An arginine projects from a loop beside a largely nonpolar patch of helices on the target, a bacterial zinc ribbon domain-containing protein. The binder facing this site is a 122-residue nanobody, numbered sequentially rather than by an antibody scheme. All structures and binding effects here are computed estimates that experiments would have to confirm.

Target sequence: MMKTCAYCSEILDDSVMECPKCGRSMFIQTRTKAPSAGVSLKEDMALPKRTLSDLHLDILELLSEQRDFVNASQFIMSLPLENESQAQTAVMAIEEMVGAGLIEVKGRSKIRISPKGKETYDREKDLVGPE

Starting nanobody: QVQLQESGGGSVQAGGSLKLSCAASGRIYYINDMGWFRQAPGQDREFVATIFLFGGTDYADSVKGRFTISRDNAKNTGYLQMNSLKPEDTAVYYCAAEAHLDPGSNGLPVYWGQGTQVTVSS

The two are predicted to dock like this:
């Protein structure tokens, strides 16, 4: 049996639990119907969708488990990162969330989830991922 | 091994501006803090500025308001914009970076560039 990745359209064997092309693991079930792909009047046809990627949500979840500020370097080193590309992607995700006010920075290198970040995480954690 | 390469040094008249760059290359997991130090002949090396991973900065009092440090994490490159230069800013400027080379590392070793000369004439 074959299936299609909902995120990147890669054709996969039904036994695959994680797409080898995009790394997403949401193959258990796509919704029976995708939204129409054609033209949309976005505001008229908007569905509740995540704005954050899985990585952004994972980072916010991990930070929300901390009582207070943590050292950013130690936090990054504690992530299950396998290579330089993943590390750079995590750094960029944190940087984006600092710029969006979801993560607070204190002093030289301390970070914490902000109240806005916690609210955003709670709202989006169960939504369908972006695009 | 990490290599840091400074560029943008040179000679300018007092009141002028220069922008220094520091490009890091090699197998780099990520760069934590980046900084600039300077050394005039016969002087100890002096701290100039540091930029932290997520954009916080610190400056020596002697350069506050005249120098601006920045970084581009996607390019592993740091910058020092130097405005309103004075003859006392004349020095060799060194880039420094705390870099992590792989996931098993216990520390953040500091790497240094070879330096770039800045000369400010009155």
């Amino acid at each position: 049996m074959m299936k299609t990745c909902a995120y990147c359209s890669e054709i996969l064997d039904d036994s695959v639990m994680e797409c080898p092309k995009c790394g997403r693991s949401m193959f258990i079930q796509t919704r029976t119907k995708a939204p129409s792909a054609g033209v949309s009047l976005k505001e008229d046809m908007a569905l509740p969708k995540r704005t954050l990627s899985d990585l952004h949500l994972d980072i916010l979840e991990l930070l929300s488990e901390q009582r207070d500020f943590v050292n950013a370097s130690q936090f990054i080193m504690s992530l299950p990162l396998e290579n330089e590309s993943q590390a750079q992607t995590a750094v960029m995700a944190i940087e984006e969330m600092v710029g969006a006010g979801l993560i607070e920075v204190k002093g030289r290198s301390k970070i914490r989830i902000s109240p806005k970040g916690k609210e955003t995480y709670d709202r989006e954690k169960d939504l369908v991922g972006p695009e | 091994q990490v290599q840091l390469q400074e560029s943008g040094g040179g000679s300018v008249q007092a009141g002028g501006s220069l922008k220094l760059s520091c490009a890091a290359s090699g197998r780099i997991y990520y760069i934590n803090d980046m900084g600039w130090f300077r050394q005039a002949p016969g002087q100890d090396r002096e701290f100039v500025a540091t930029i932290f991973l997520f954009g916080g900065t610190d400056y020596a009092d002697s350069v506050k308001g005249r120098f601006t440090i920045s970084r581009d994490n996607a390019k592993n490159t740091g910058y020092l914009q130097m405005n309103s230069l004075k003859p006392e800013d004349t020095a060799v400027y060194y880039c420094a970076a705390e870099a992590h080379l792989d996931p098993g590392s216990n520390g953040l070793p500091v790497y240094w560039g070879q330096g770039t000369q800045v000369t400010v004439s009155s």

Each candidate is made from the parent, the best design so far, and edited positions always belong to the binder.

## Candidate 1: positions 29 and 100

The edits are Y to L at position 29 in CDR1 and H to W at position 100 in CDR3. Y29 rests against target N83, E84 and A87, and H100 against target M77. The candidate roughly matches the parent in silico, and neither edit is kept. In a shifted pose, L29 retains target N83 and A87 while W100 still meets M77, which may preserve enough packing.

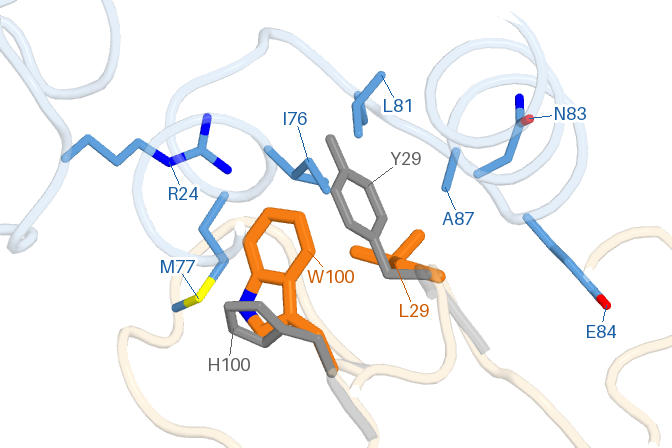
Y to L at position 29 and H to W at position 100 near target M77, N83 and A87, with old side chains gray (overlaid on the new pose), new ones orange and target residues blue. In every panel, a dashed line is a polar contact in that particular model; only those that persist from model to model count as bonds in the text.

## Candidate 2: position 54

The edit is F to Y at position 54 in CDR2, whose ring lies among target A72, I76, I94, E95 and I111. This candidate underperforms in silico. No reliable pose emerges, but the added hydroxyl is probably costly to bury in such greasy surroundings.

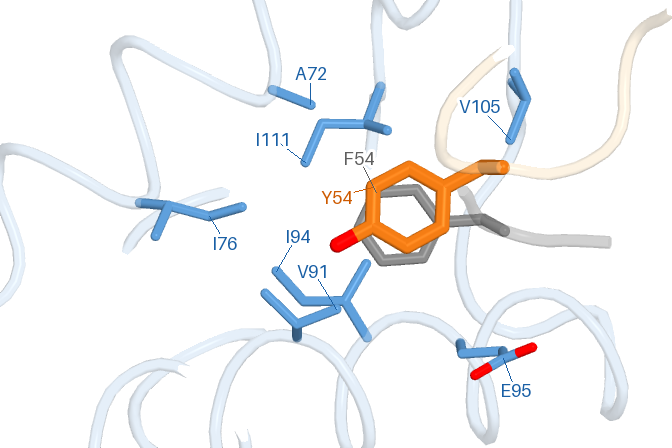
F to Y at position 54, with target A72, I76, I94 and I111.

## Candidate 3: positions 53 and 54

L to R at position 53 accompanies F to L at position 54. L53 grazes target I76 and V91, while F54 occupies the nonpolar pocket around target I94. The pair underperforms greatly in silico and cannot be placed with confidence. A buried charge, a lost ring or both could be responsible.

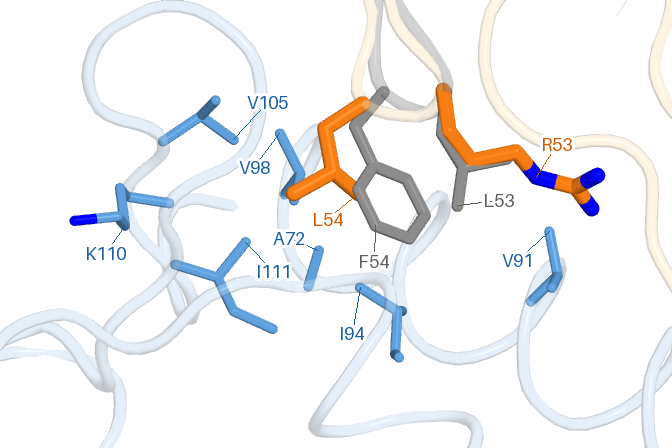
L to R at position 53 and F to L at position 54, overlaid on the parent's pose near target V91 and I94.

## Candidate 4: position 30

The edit is Y to N at position 30 in CDR1. Y30 hydrogen bonds to target S73, including its backbone, and lies against target I76, M77 and V91. In silico, the candidate underperforms. Its pose is uncertain, but asparagine is probably too small and polar to cover that surface.

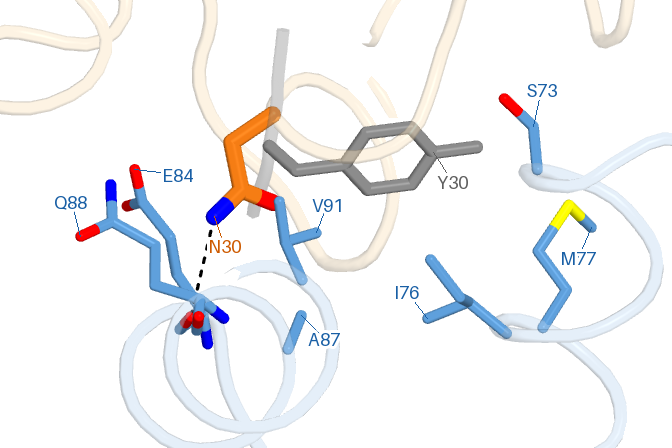
Y to N at position 30, with target S73, I76, M77 and V91.

## Candidate 5: position 30

Y to F at position 30 removes the hydroxyl from the residue that bonds to target S73 and covers I76, M77 and V91. The candidate greatly outperforms the parent in silico and replaces it.

The pose shifts, and F30 packs against the same residues without the hydrogen bonds, while binder F54 loses target I111. The hydroxyl may have cost more in shedding water than its bonds repaid, or held the ring in a poorer position.

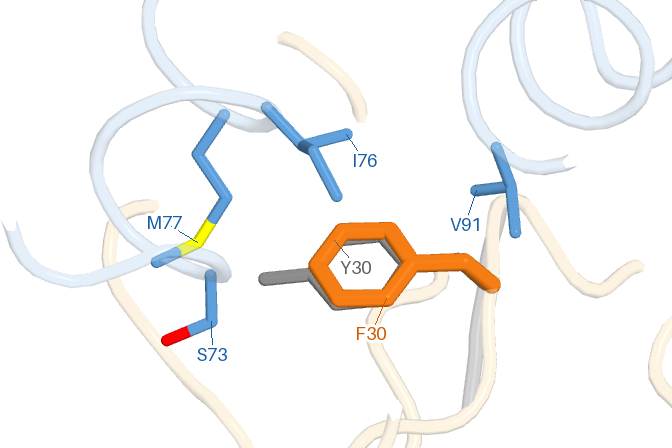
Y to F at position 30 near target S73, I76, M77 and V91, with the old binder overlaid on the new pose.

## Candidate 6: positions 32 and 54

N to R at position 32 in CDR1 comes with F to V at position 54. N32 brushes target S73, and F54 contacts target A72, I76, I94 and E95. The combination underperforms by a wide margin in silico, with no dependable pose. Valine may underfill the pocket and arginine may crowd the interface, but their effects cannot be separated.

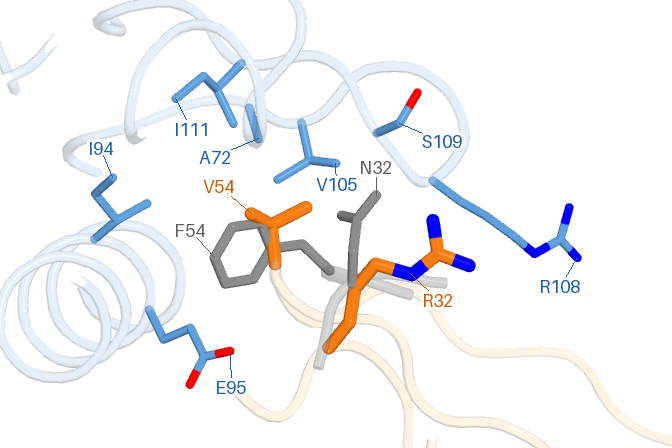
N to R at position 32 and F to V at position 54, with target A72, I94 and R108.

## Candidate 7: position 27

The edit is R to N at position 27 in CDR1, where arginine forms a salt bridge with target E84. The candidate performs about as well as the parent in silico, and R27 stays. N27 only skims E84, suggesting that the bridge adds little, as is common where water competes for the charges.

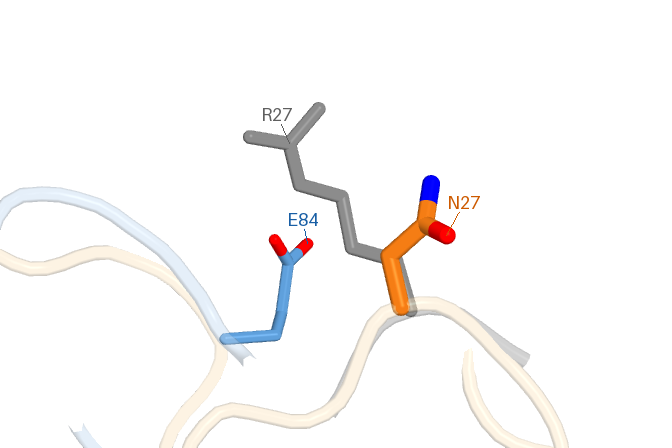
R to N at position 27 beside target E84, with the old binder overlaid on the new pose.

## Candidate 8: positions 27 and 54

R to N at position 27 now joins F to R at position 54, replacing the partner of target E84 and the ring beside target I94. In silico, this candidate underperforms severely, and its pose is unresolved. Because the first edit is neutral alone, the likely cause is the charge of R54 in a nonpolar pocket.

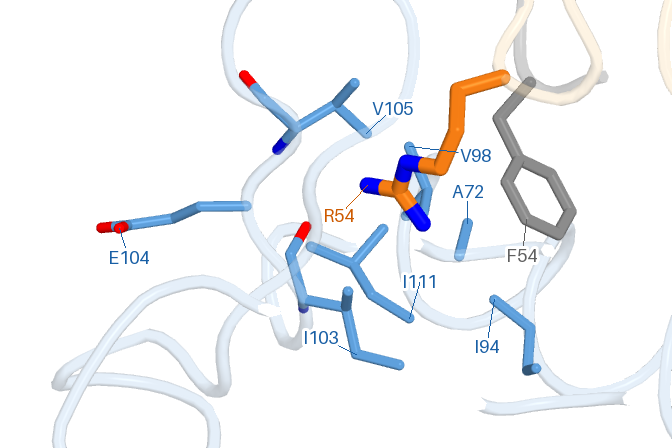
F to R at position 54, overlaid on the parent's pose near target A72, I94 and I111.

## Candidate 9: position 32

The edit is N to Y at position 32, which lightly touches target S73. The candidate greatly underperforms in silico. Without a trustworthy pose the reason is uncertain, though there may be no room for a large ring.

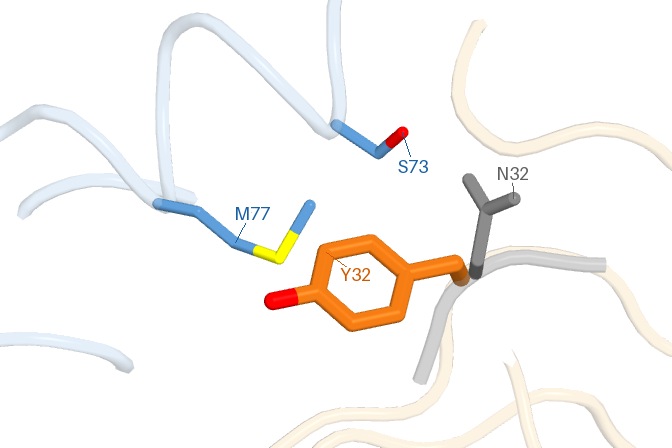
N to Y at position 32, overlaid on the parent's pose near target S73 and M77.

## Candidate 10: position 32

N to H at position 32 sets a smaller ring where asparagine grazes target S73. It underperforms heavily in silico. The pose shifts, with H32 pressing against S73 and binder F54 regaining target I111. These contacts do not explain the loss, although every replacement tried here is larger than asparagine and may disturb how the binder sits.

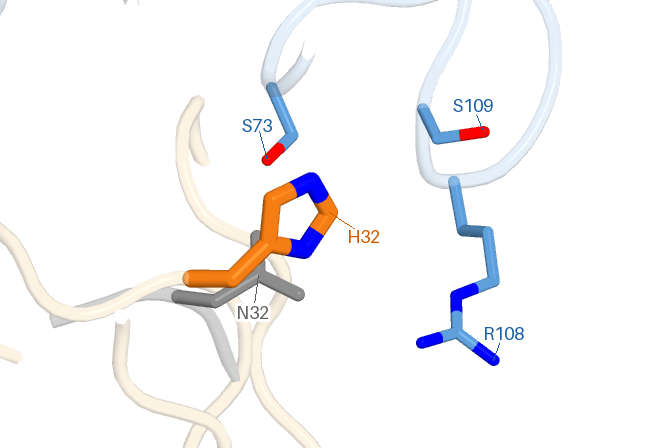
N to H at position 32, with target S73, R108 and S109.

## Candidate 11: positions 52 and 100

The edits are F to Y at position 52 in CDR2, which lies against target R108, and H to Y at position 100, against target M77. Together they outperform the parent in silico, and both are carried forward.

Y52 keeps its packing and adds a hydrogen bond to target R108, while Y100 rests on target M77. As the pose shifts, binder Y29 loses a hydrogen bond to the backbone of target N83. The new bond or better coverage of the methionine could explain the gain, but neither edit is tested alone.

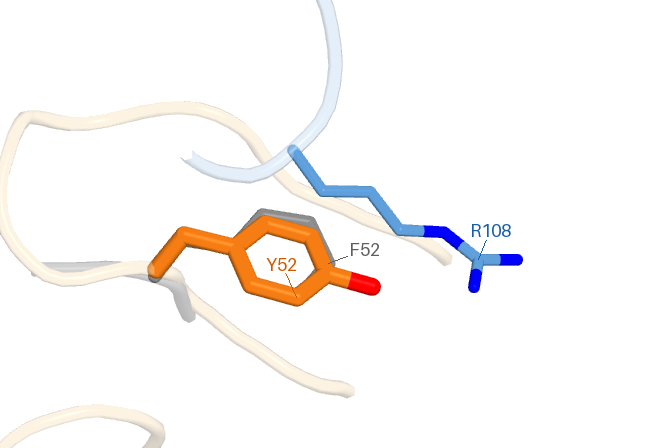
F to Y at position 52 beside target R108.

## Candidate 12: position 52

Y to P at position 52 replaces the side chain that packs against and hydrogen bonds to target R108. The result is about level with the parent in silico, so Y52 remains. Proline still touches R108 in a shifted pose, where binder D33 gains a salt bridge to that arginine and the backbone of binder L53 bonds to target S109. Binder F54 trades target I76 for V105. These rearrangements may offset the lost bond.

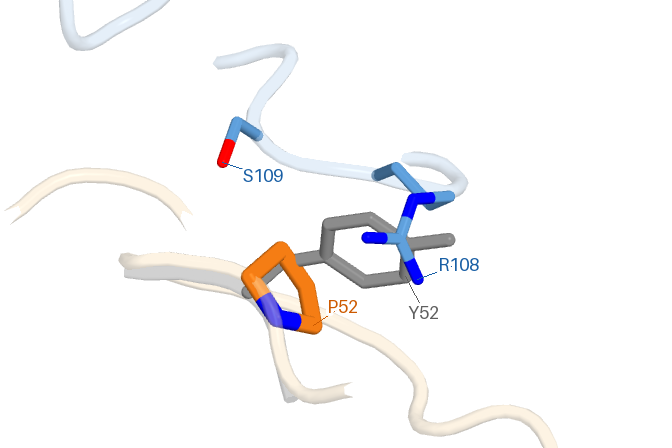
Y to P at position 52, with target R108 and S109.

## Candidate 13: position 106

The edit is N to T at position 106 in CDR3, which just reaches target M77. Performance in silico is essentially unchanged, and the edit is dropped. T106 skims target Q74 and M77, probably too lightly to matter. Binder Y29 gains contact with target E82 and a bond to the N83 backbone, without evident benefit.

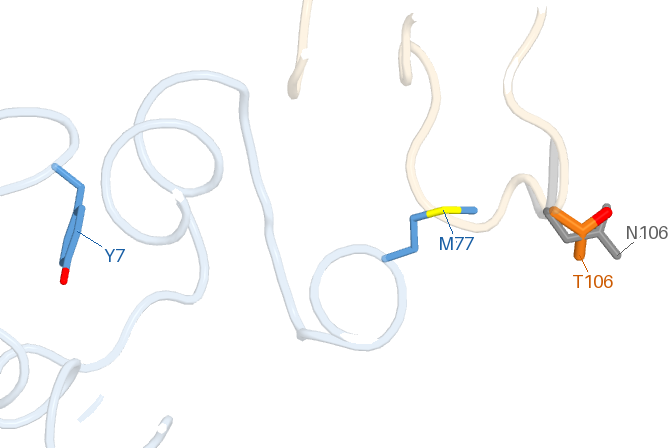
N to T at position 106, with target Y7 and M77.

## Candidate 14: positions 30 and 100

F to I at position 30 is paired with Y to M at position 100. F30 covers target S73, I76, M77 and V91, and Y100 also meets M77. The pair underperforms greatly in silico.

In the shifted pose, I30 retains only target I76, while M100 stays on target M77. Binder L108 loses that methionine, and the backbone of binder L53 gains a bond to target S109. Reduced coverage at position 30 is a plausible cause, though it is not isolated.

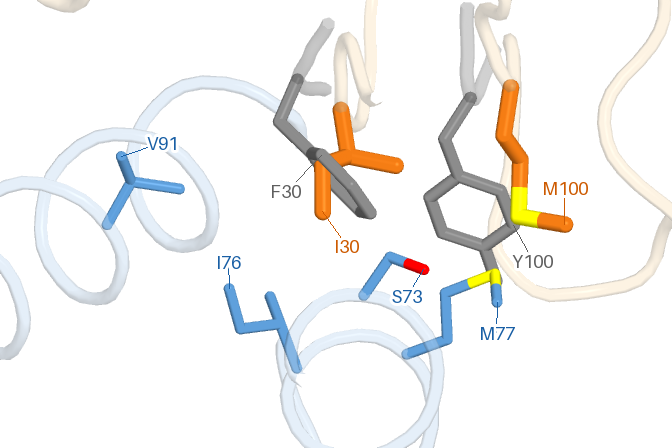
F to I at position 30 and Y to M at position 100, with target I76, M77 and V91.

## Candidate 15: position 29

The edit is Y to I at position 29, which lies along target L81, N83, E84 and A87 and hydrogen bonds to the E82 backbone. The candidate underperforms sharply in silico.

I29 keeps only target N83, and as the pose shifts, binder R27 loses its bridge to target E84 and binder F30 loses target V91. Leucine is tolerated in candidate 1, albeit in a different background, so isoleucine's branching near the backbone may matter more than the missing ring.

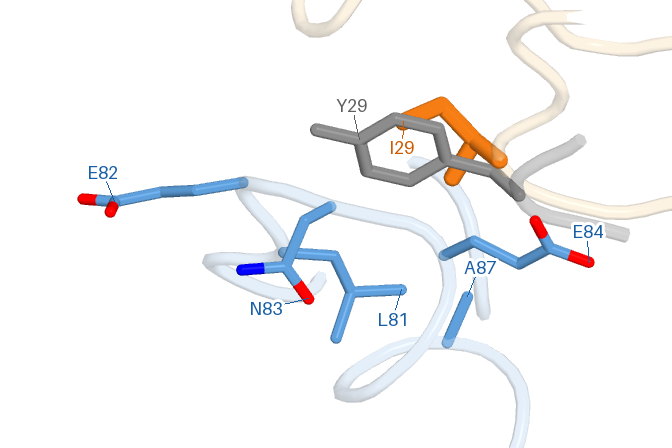
Y to I at position 29, with target L81, E82, N83, E84 and A87.

## What the target favors

Candidate 11 is the best design overall. Carrying F30, Y52 and Y100, it greatly outperforms the starting nanobody in silico, and its interface is confidently predicted.

Final nanobody: QVQLQESGGGSVQAGGSLKLSCAASGRIYFINDMGWFRQAPGQDREFVATIYLFGGTDYADSVKGRFTISRDNAKNTGYLQMNSLKPEDTAVYYCAAEAYLDPGSNGLPVYWGQGTQVTVSS

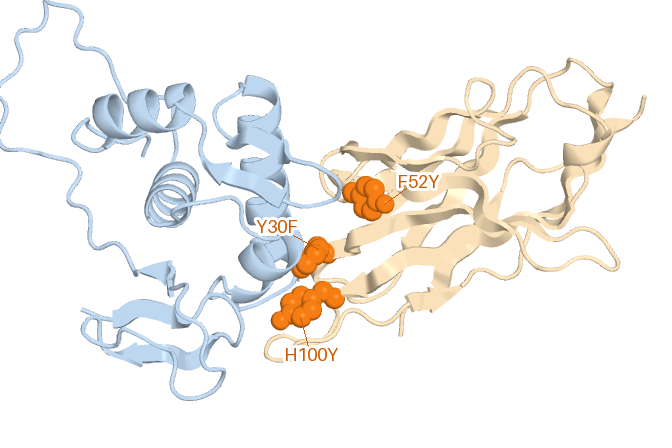
The final complex, with the target pale blue, the binder pale orange and side chains that differ from the start as orange spheres.

The predictions favor phenylalanine at two binder positions: 30, over target I76, M77 and V91, and 54, among target A72, I76, V91, I94 and E95. Around them they favor Y29 along the target's L81 to A87 stretch, a compact N32 beside target S73, and Y52 and Y100 together, facing target R108 and M77 respectively. Binder D58 also forms a modelled salt bridge with target R108, and framework N73 hydrogen bonds to target Q88 and E95, though neither is tested.

Binder positions 27, 52 and 106 appear more forgiving. The predictions argue against hydroxyls on the rings at 30 and 54, smaller or charged replacements for those rings where tried, added bulk at 32, and isoleucine at 29.